The target is bS6, a protein of the small ribosomal subunit, from an unclassified Candidatus Omnitrophota bacterium. The sequence used here may cover just one domain.

Target sequence: MKTENYEAMFIIKPDLEAGEKKKAIDLISDAITKDGGSIKDSAEWGKHRLAYKIKRFNDGLYILTHFNMPKDKVDKIKKIYNLNENILKTLIIIDENVTPSPQKTI

Starting binder, a 91-residue minibinder: SKELEALKKELLKLHREFVKAIKEYAKKNDDKDAEKAAKIRRAGMISEDDEDEDESEEEKIKRLKKFIKYLKKQLEALEKGEKPIDYEELQ

The two are predicted to dock like this:
């Protein structure tokens, strides 16, 4: 199965308590690793305004993650993130910084 | 639905071009914050294929056209060697 390098921005609710925040961050990484992916790095980029309101929030907590994963598993983790109430938005794209890819973006 | 998918494709293409352009700008100007701001703005503007229950297809198309217009202005500014616009100007 072919793997690919991804860059993902996760936007979670900005007002989560520390325990809920940790759970959301752990879910992000666990969904990737459970299906054969590996995380290269993950960093909080802080609270920033949204371009449009999502679930009544004007802000979100932005988390940038770089990971490698089998291509056919990306849709599965997208569904997992969409079901989580505390994850406002997920954007996963092919990471052009690591390898020029002839493959289409997600 | 055809128009919506075409707009999503164009938006993703423009974001890729924008990320490339902003990296070159940031390298030339030693401005690492410009690349970070561009990625933050990209994530906040791109609509996934998830449906927003309160937003009609016509409203979604209008929003995507606004984002596309914004990105084209950003690319034009970068072509002139100007600093990209802050994402807060979209409100």
């Amino acid at each position: 199965m072919k793997t690919e390098n991804y860059e993902a921005m996760f936007i979670i609710k900005p007002d989560l308590e520390a325990g809920e925040k940790k759970k959301a961050i752990d879910l992000i990484s666990d969904a990737i690793t459970k299906d054969g992916g590996s995380i290269k790095d993950s960093a909080e980029w802080g609270k920033h305004r949204l371009a449009y309101k999502i679930k009544r929030f004007n802000d979100g907590l932005y988390i940038l993650t770089h990971f490698n994963m089998p291509k056919d598993k990306v849709d599965k983790i997208k569904k997992i993130y969409n079901l989580n109430e505390n994850i406002l938005k997920t954007l996963i794209i092919i990471d052009e910084n690591v390898t020029p890819s002839p493959q289409k973006t997600i | 639905s055809k128009e919506l998918e075409a707009l999503k494709k164009e938006l993703l293409k423009l974001h890729r071009e924008f990320v490339k352009a902003i990296k070159e700008y940031a390298k030339k100007n030693d401005d690492k914050d410009a690349e970070k701001a561009a990625k933050i703005r990209r994530a906040g503007m791109i609509s996934e294929d998830d449906e927003d229950e309160d937003e009609s297809e016509e409203e979604k198309i209008k929003r995507l056209k606004k984002f596309i217009k914004y990105l084209k202005k950003q690319l034009e500014a970068l072509e002139k060697g100007e600093k990209p616009i802050d994402y807060e100007e979209l409100q």

The site spans a face of the target's sheet, including E7, M9, W45, H48, Y62 and the stretch from L88 to L91. Beside it lie a loop carrying A51 and Y52 and a helix carrying K78 and N82.

Every structure, gain, loss and tie described here is a computational estimate, not a measurement. Each variant is built on and compared with the baseline, the best design up to that point. The first baseline is the starting binder, which has no reliable predicted position on the target.

Problem: What do A43->R in the binder's second helix and F67->N in its third do together? Without a dependable pose, neither old residue has known contacts.

Solution: The pair comes out behind in the prediction and is dropped. The binder still finds no settled position, so contacts cannot explain the loss.

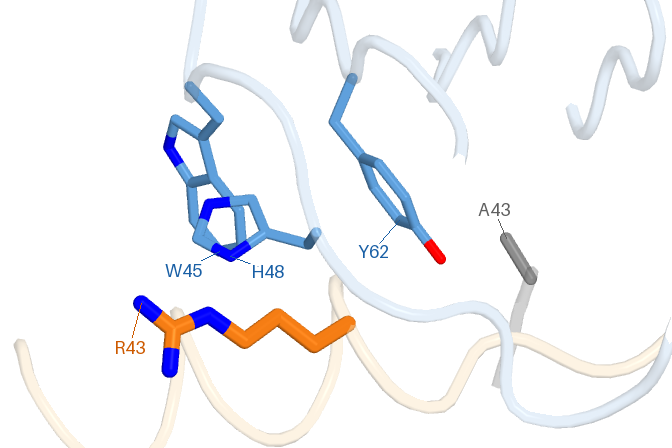
Binder edit A43->R near target W45, H48 and Y62, with the old binder laid onto the new pose, the old side chain gray, the new one orange and target residues blue. Throughout, dashed lines are the polar contacts of just the one model drawn; some don't hold up in repeat predictions, and the text doesn't count them.

Problem: How does K36->L fare, swapping a lysine with no assignable contacts in the binder's second helix for a hydrophobic residue?

Solution: It scores below the baseline. Placement remains uncertain, leaving no structural account of why.

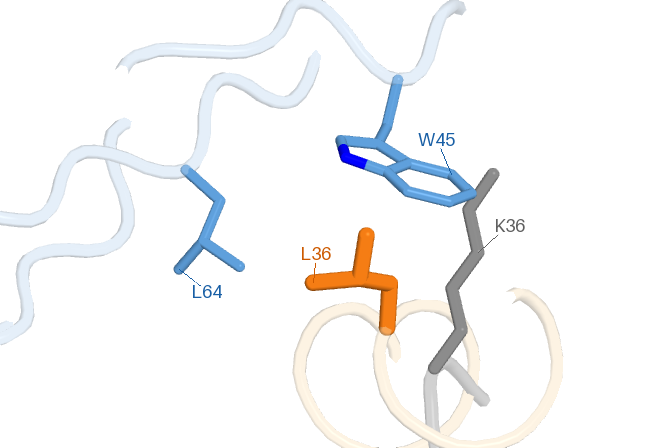
Binder edit K36->L with target W45 and L64.

Problem: What about an aromatic ring at that same unplaced binder position, K36->Y?

Solution: Tyrosine is also expected to hurt, and again no trustworthy pose emerges. Both replacements remove a positive charge, which may matter, though no contact confirms it. Lysine stays.

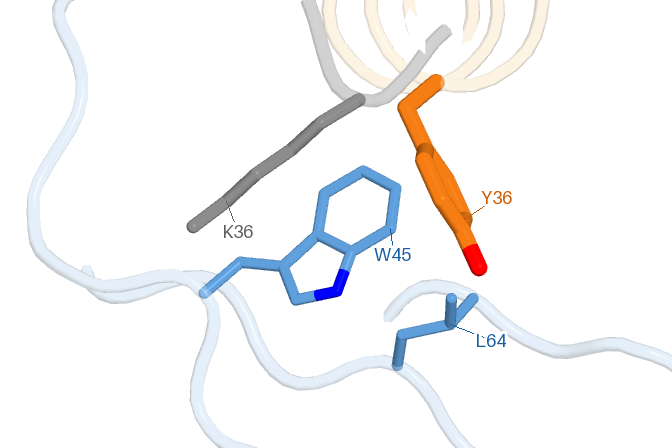
Binder edit K36->Y with target W45 and L64.

Problem: What follows from A43->T in the binder's second helix plus D50->S in the loop after it? Neither original has an established partner.

Solution: The variant scores about level with the baseline and is not kept. It does acquire a pose, with binder T43 against target M9 and I11 and binder S50 against target N82. A short side chain therefore seems able to fit that hydrophobic patch on the sheet.

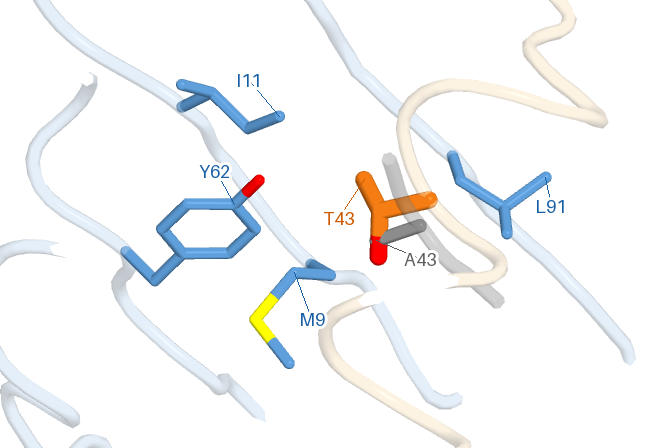
Binder edit A43->T with target M9, I11, Y62 and L91.

Problem: How does the binder respond to H15->M in its first helix and D30->G in the following loop, both still without assignable contacts?

Solution: This pair comes out ahead in the prediction and becomes the baseline. The binder now has a defined pose, yet neither new residue keeps in touch with the target. Methionine might improve the binder's own packing, or glycine might ease a turn, but their effects cannot be separated.

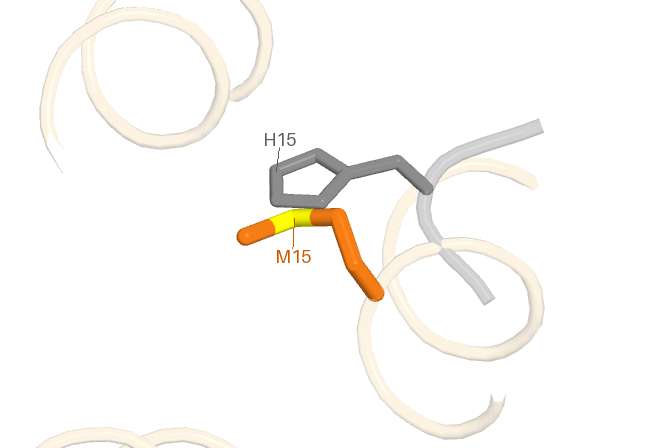
Binder edit H15->M, with no target residue near enough to draw.

Problem: Binder I46, in the second helix, rests against target L91. What does the isomer swap I46->L do?

Solution: It is expected to help and is carried forward. Leucine keeps the L91 contact while its neighbours shift. Binder A43 now reaches L91 too, and binder S47 lies against target K89 and hydrogen-bonds to it through the backbone. Meanwhile binder E48 loses its salt bridge to target K78, its packing on L91 and its hydrogen bond to the backbone of target I92. Leucine branches farther from the backbone and generally suits helices better, which may let this helix end sit more comfortably.

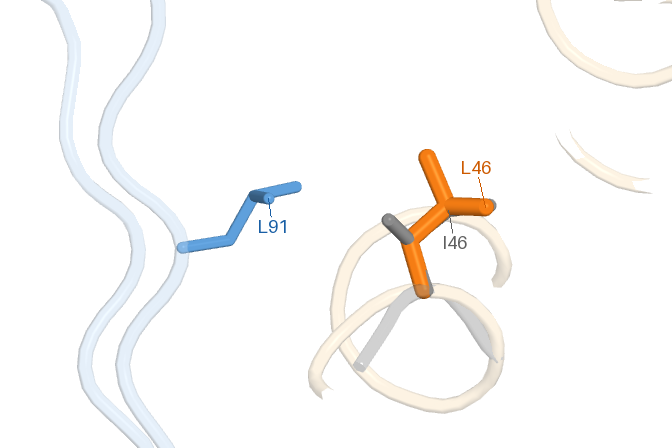
Binder edit I46->L with target L91.

Problem: What happens with I40->L in the binder's second helix, plus D49->T and E53->R in the loop beyond? I40 nestles against target W45, H48 and Y62, D49 grazes target N82, and E53 brushes target Y52 through K55.

Solution: The variant scores far below the baseline, and the pose becomes unreliable. Reshaping the side chain among the aromatic rings could be responsible. So could removing negative charge near the target's lysine-rich loop. No edit can be singled out.

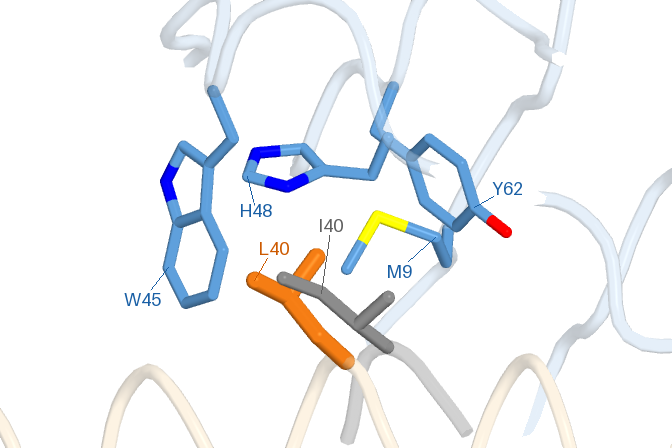
Binder edit I40->L with target M9, W45, H48 and Y62.

Problem: Binder loop residues E51 and Y87 make no lasting contact with the target. How do E51->D and Y87->R fare?

Solution: They come out behind in the prediction. Binder D51 stays out of contact, and binder R87 just skims target R49. Elsewhere binder R42 picks up target I93, while binder A43 lets go of target L91. Bringing two arginines together may be unfavorable, but that evidence is thin.

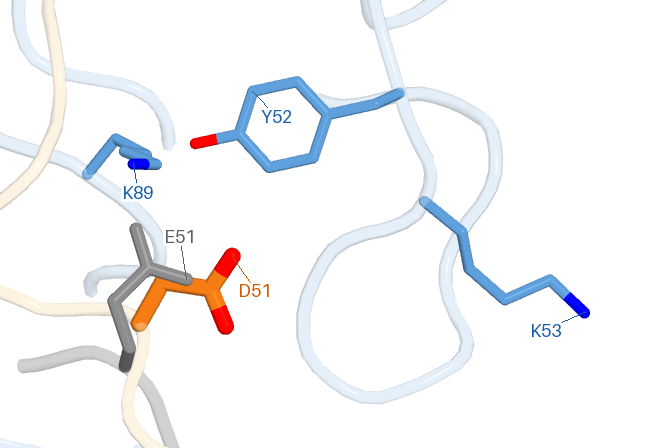
Binder edit E51->D with target Y52, K53 and K89.

Problem: Just past the second helix, binder S47 leans on target K89, bonds to it through the backbone, and hydrogen-bonds to the backbone of target T90. What comes of removing its side chain with S47->G?

Solution: The variant scores above the baseline and replaces it. Glycine retains only the backbone bond to K89, but the loop around it gains. Binder E48 regains its salt bridge to target K78 and pairs backbone to backbone with T90, and binder D49 hydrogen-bonds to target Y52. Glycine's flexibility probably lets the loop line up along the target's strand.

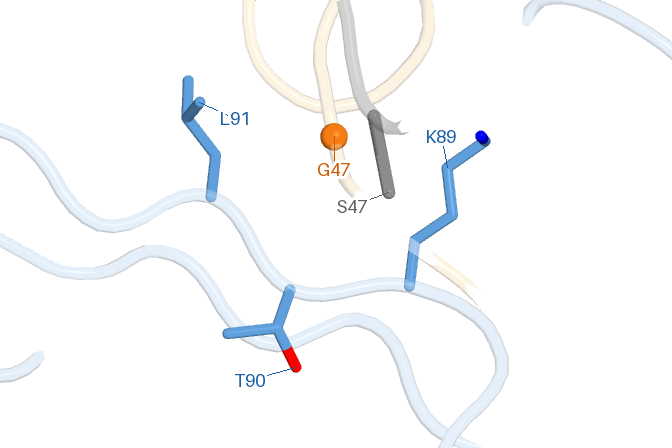
Binder edit S47->G with target K89, T90 and L91.

Problem: What is the combined effect of L12->R, E48->D and A77->M? Binder L12 and A77, in the first and third helices, have no regular target partners. Binder E48 holds the salt bridge to target K78 and the backbone bond to target T90.

Solution: Together they are expected to help, and all are kept. The shorter D48 preserves the T90 bond but gives up the salt bridge, and binder A43 slips off target L91. Binder R12 and M77 remain out of contact. The contacts do not explain the gain, though they suggest the K78 bridge is dispensable.

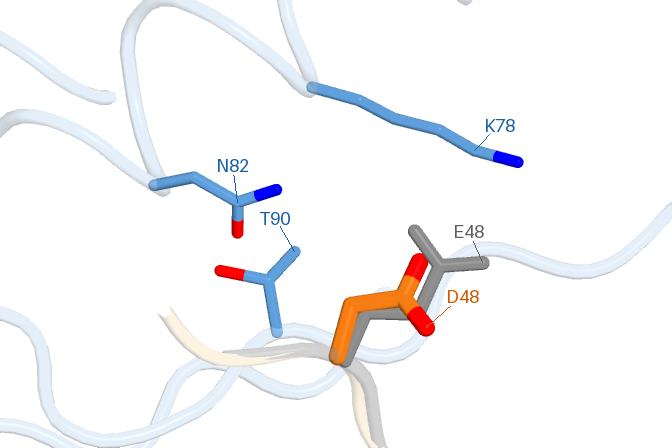
Binder edit E48->D with target K78, N82 and T90.

Problem: Binder D48 meets target T90 backbone to backbone. Does its side chain matter, as in D48->H?

Solution: Histidine scores below the baseline, so aspartate stays. The backbone bond survives and no other contact changes. A negative charge may suit the neighbourhood of target K78 even without a salt bridge, or the ring may suit the loop less well.

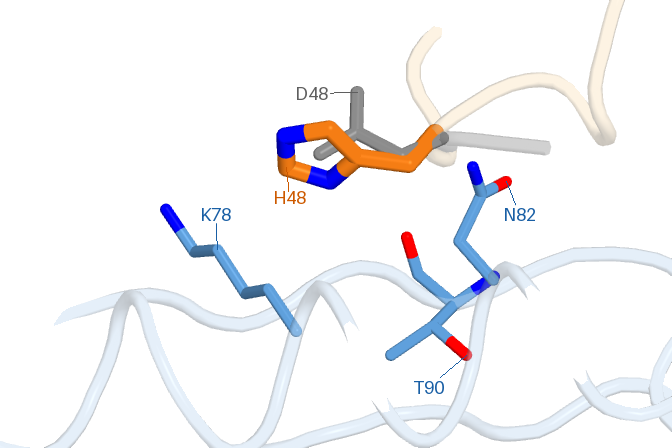
Binder edit D48->H with target K78, N82 and T90.

Problem: What does V19->M do at a position in the binder's first helix that has no steady hold on the target?

Solution: It comes out ahead in the prediction and joins the baseline. Methionine makes no lasting target contact either. Its greater helix preference, or better packing within the binder, could be the reason.

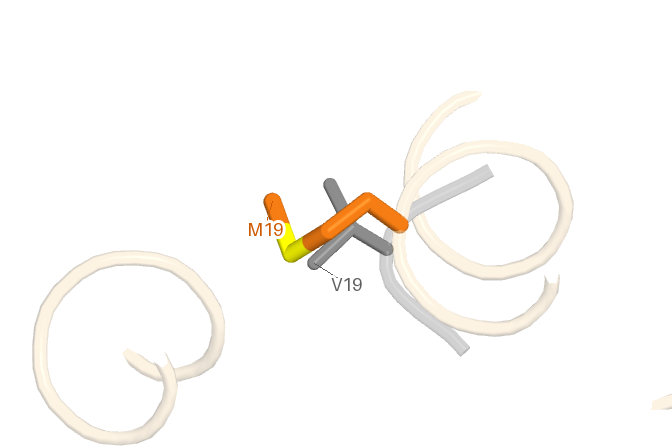
Binder edit V19->M, with no target residue within drawing range.

Problem: Binder D49 hydrogen-bonds to target Y52 and both packs and forms a salt bridge with target K89. Binder F67, in the third helix, lies against target A51 and Y52. What happens with D49->N and F67->Q?

Solution: These edits are expected to hurt and are discarded. Binder N49 moves to target L88, touching it and bonding to its backbone, while binder Q67 only grazes Y52. The variant gives up both a charge pair and aromatic packing, and either could account for the decline.

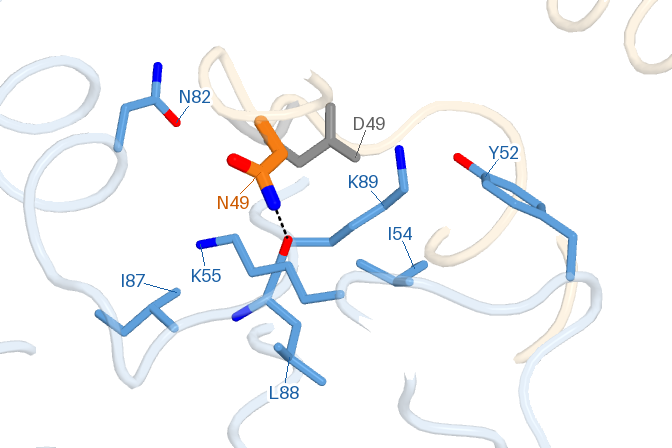
Binder edit D49->N with target Y52, I54, K55, N82, I87, L88 and K89.

Problem: Binder I40 sits against target W45, H48 and Y62. How does I40->N fare on its own?

Solution: Asparagine comes out behind in the prediction. It still touches H48 and Y62 but loses W45. A polar amide is probably a poor substitute for a branched hydrocarbon among these rings.

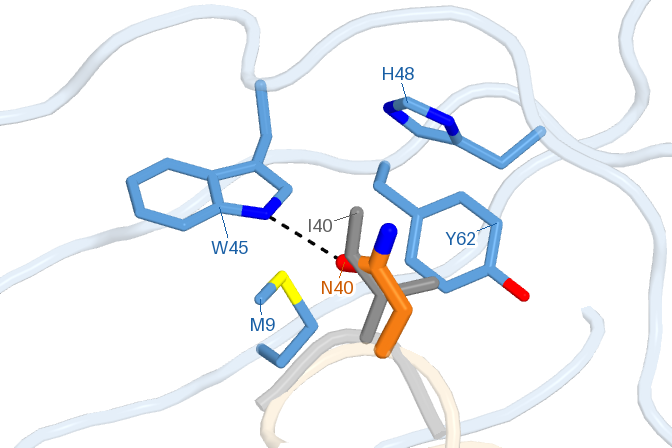
Binder edit I40->N with target M9, W45, H48 and Y62.

Problem: What do A43->Q, D48->Y and D49->M do together? Binder A43 touches target M9, D48 bonds to the backbone of target T90, and D49 engages target Y52 and K89.

Solution: The prediction puts this variant far behind, with no dependable pose. It enlarges a residue facing the sheet and removes neighbouring acids from the loop. Crowding and lost charge pairing are both plausible causes.

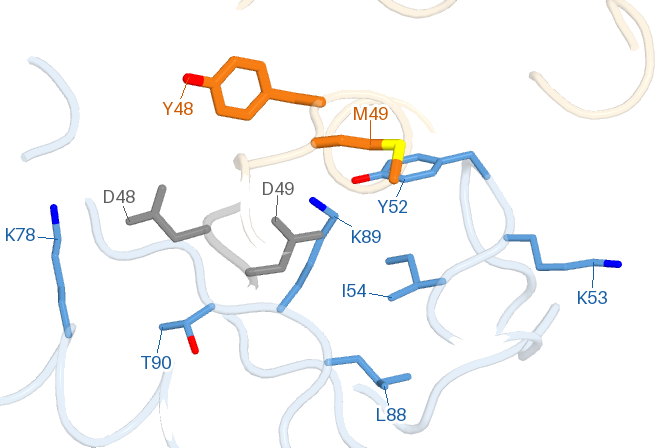
Binder edits D49->M and D48->Y, laid onto the earlier design's pose, with target Y52, K53, I54, K78, L88, K89 and T90.

Problem: What does A43->R do alone, now that the binder's alanine rests on target M9?

Solution: It is expected to hurt badly, and the binder can no longer be placed with confidence. A long, charged side chain probably cannot fit where the helix lies close to a hydrophobic patch. That reading agrees with the earlier losses involving arginine or glutamine here, and with the tie involving the smaller threonine.

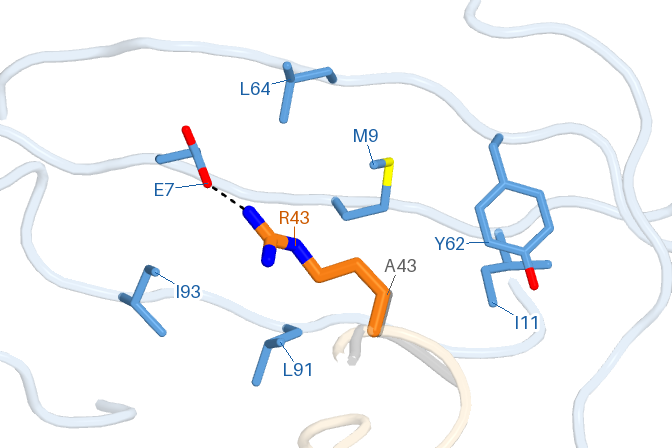
Binder edit A43->R with target E7, M9, I11, Y62, L64, L91 and I93.

Problem: Binder loop residue D50 lightly brushes target K55 and N82. What does lengthening it with D50->E do?

Solution: The prediction is essentially unchanged, and the baseline stands. Glutamate settles against N82, but this contact at the rim appears to add little.

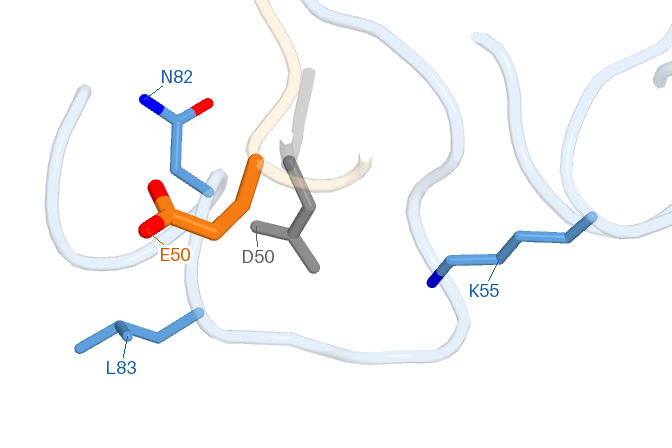
Binder edit D50->E with target K55, N82 and L83.

Problem: How about E24->A, at a position in the binder's first helix with no persistent target contact?

Solution: It scores about even and is not adopted. Alanine also stays clear of the target, so this charge seems to matter little.

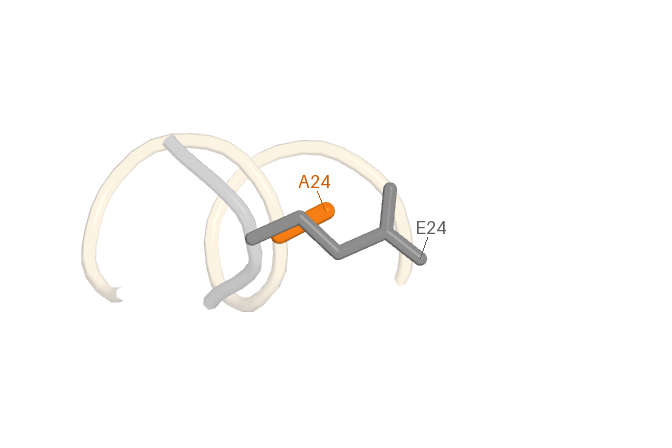
Binder edit E24->A, with no target residue close enough to show.

Problem: What if D50->E is paired with D52->E? Binder D50 skims target K55 and N82, while binder D52, in the same loop, has no regular partner.

Solution: The result is a predicted tie, so neither edit is kept. Binder E50 again meets N82, binder E52 grazes target Y52, and binder D49 loses its hydrogen bond to that tyrosine. Small gains and losses may cancel, or these contacts may carry little weight.

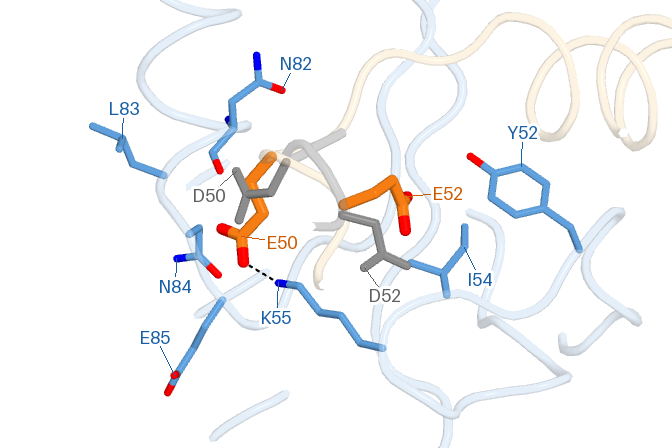
Binder edits D50->E and D52->E with target Y52, I54, K55, N82, L83, N84 and E85.

The best design overall is the baseline reached with V19->M, which also carries L12->R, H15->M, D30->G, I46->L, S47->G, E48->D and A77->M. It scores far above the start and has a confidently predicted interface.

Final binder: SKELEALKKELRKLMREFMKAIKEYAKKNGDKDAEKAAKIRRAGMLGDDDEDEDESEEEKIKRLKKFIKYLKKQLEMLEKGEKPIDYEELQ

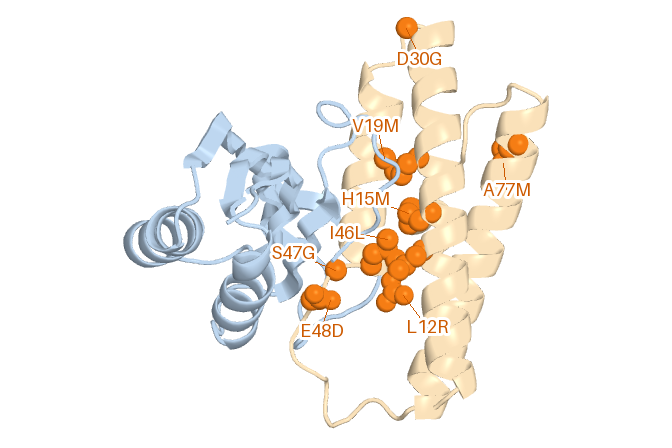
The final complex, with the target pale blue, the binder pale orange and side chains that differ from the start as orange spheres.

For this target, the predictions favor a helix lying close against the sheet. It needs a hydrophobic residue like binder I40 among target W45, H48 and Y62, a small one like A43 over target M9, and leucine at 46 against target L91. In the modelled complex, binder K39 and R42 form salt bridges with target E7, binder K36 and K39 lie on W45, and binder R41 bonds to the backbone of target R49.

After the helix, the predictions favor glycine at binder position 47 and acids at 48 and 49. This loop makes backbone bonds to target K89 and T90, and D49 pairs with K89's charge. The target's A51 and Y52 are covered by binder F67, joined by binder Y87 on A51 and R63 on Y52. Support for D49 and F67 comes only from combined edits.

The predictions disfavor long side chains at binder position 43, a polar amide at 40, and trading away the acids at 48 and 49, while lengthening those at 50 and 52 makes little difference. They also reward some edits away from the interface, such as methionine at 19, perhaps because these steady the binder's own fold.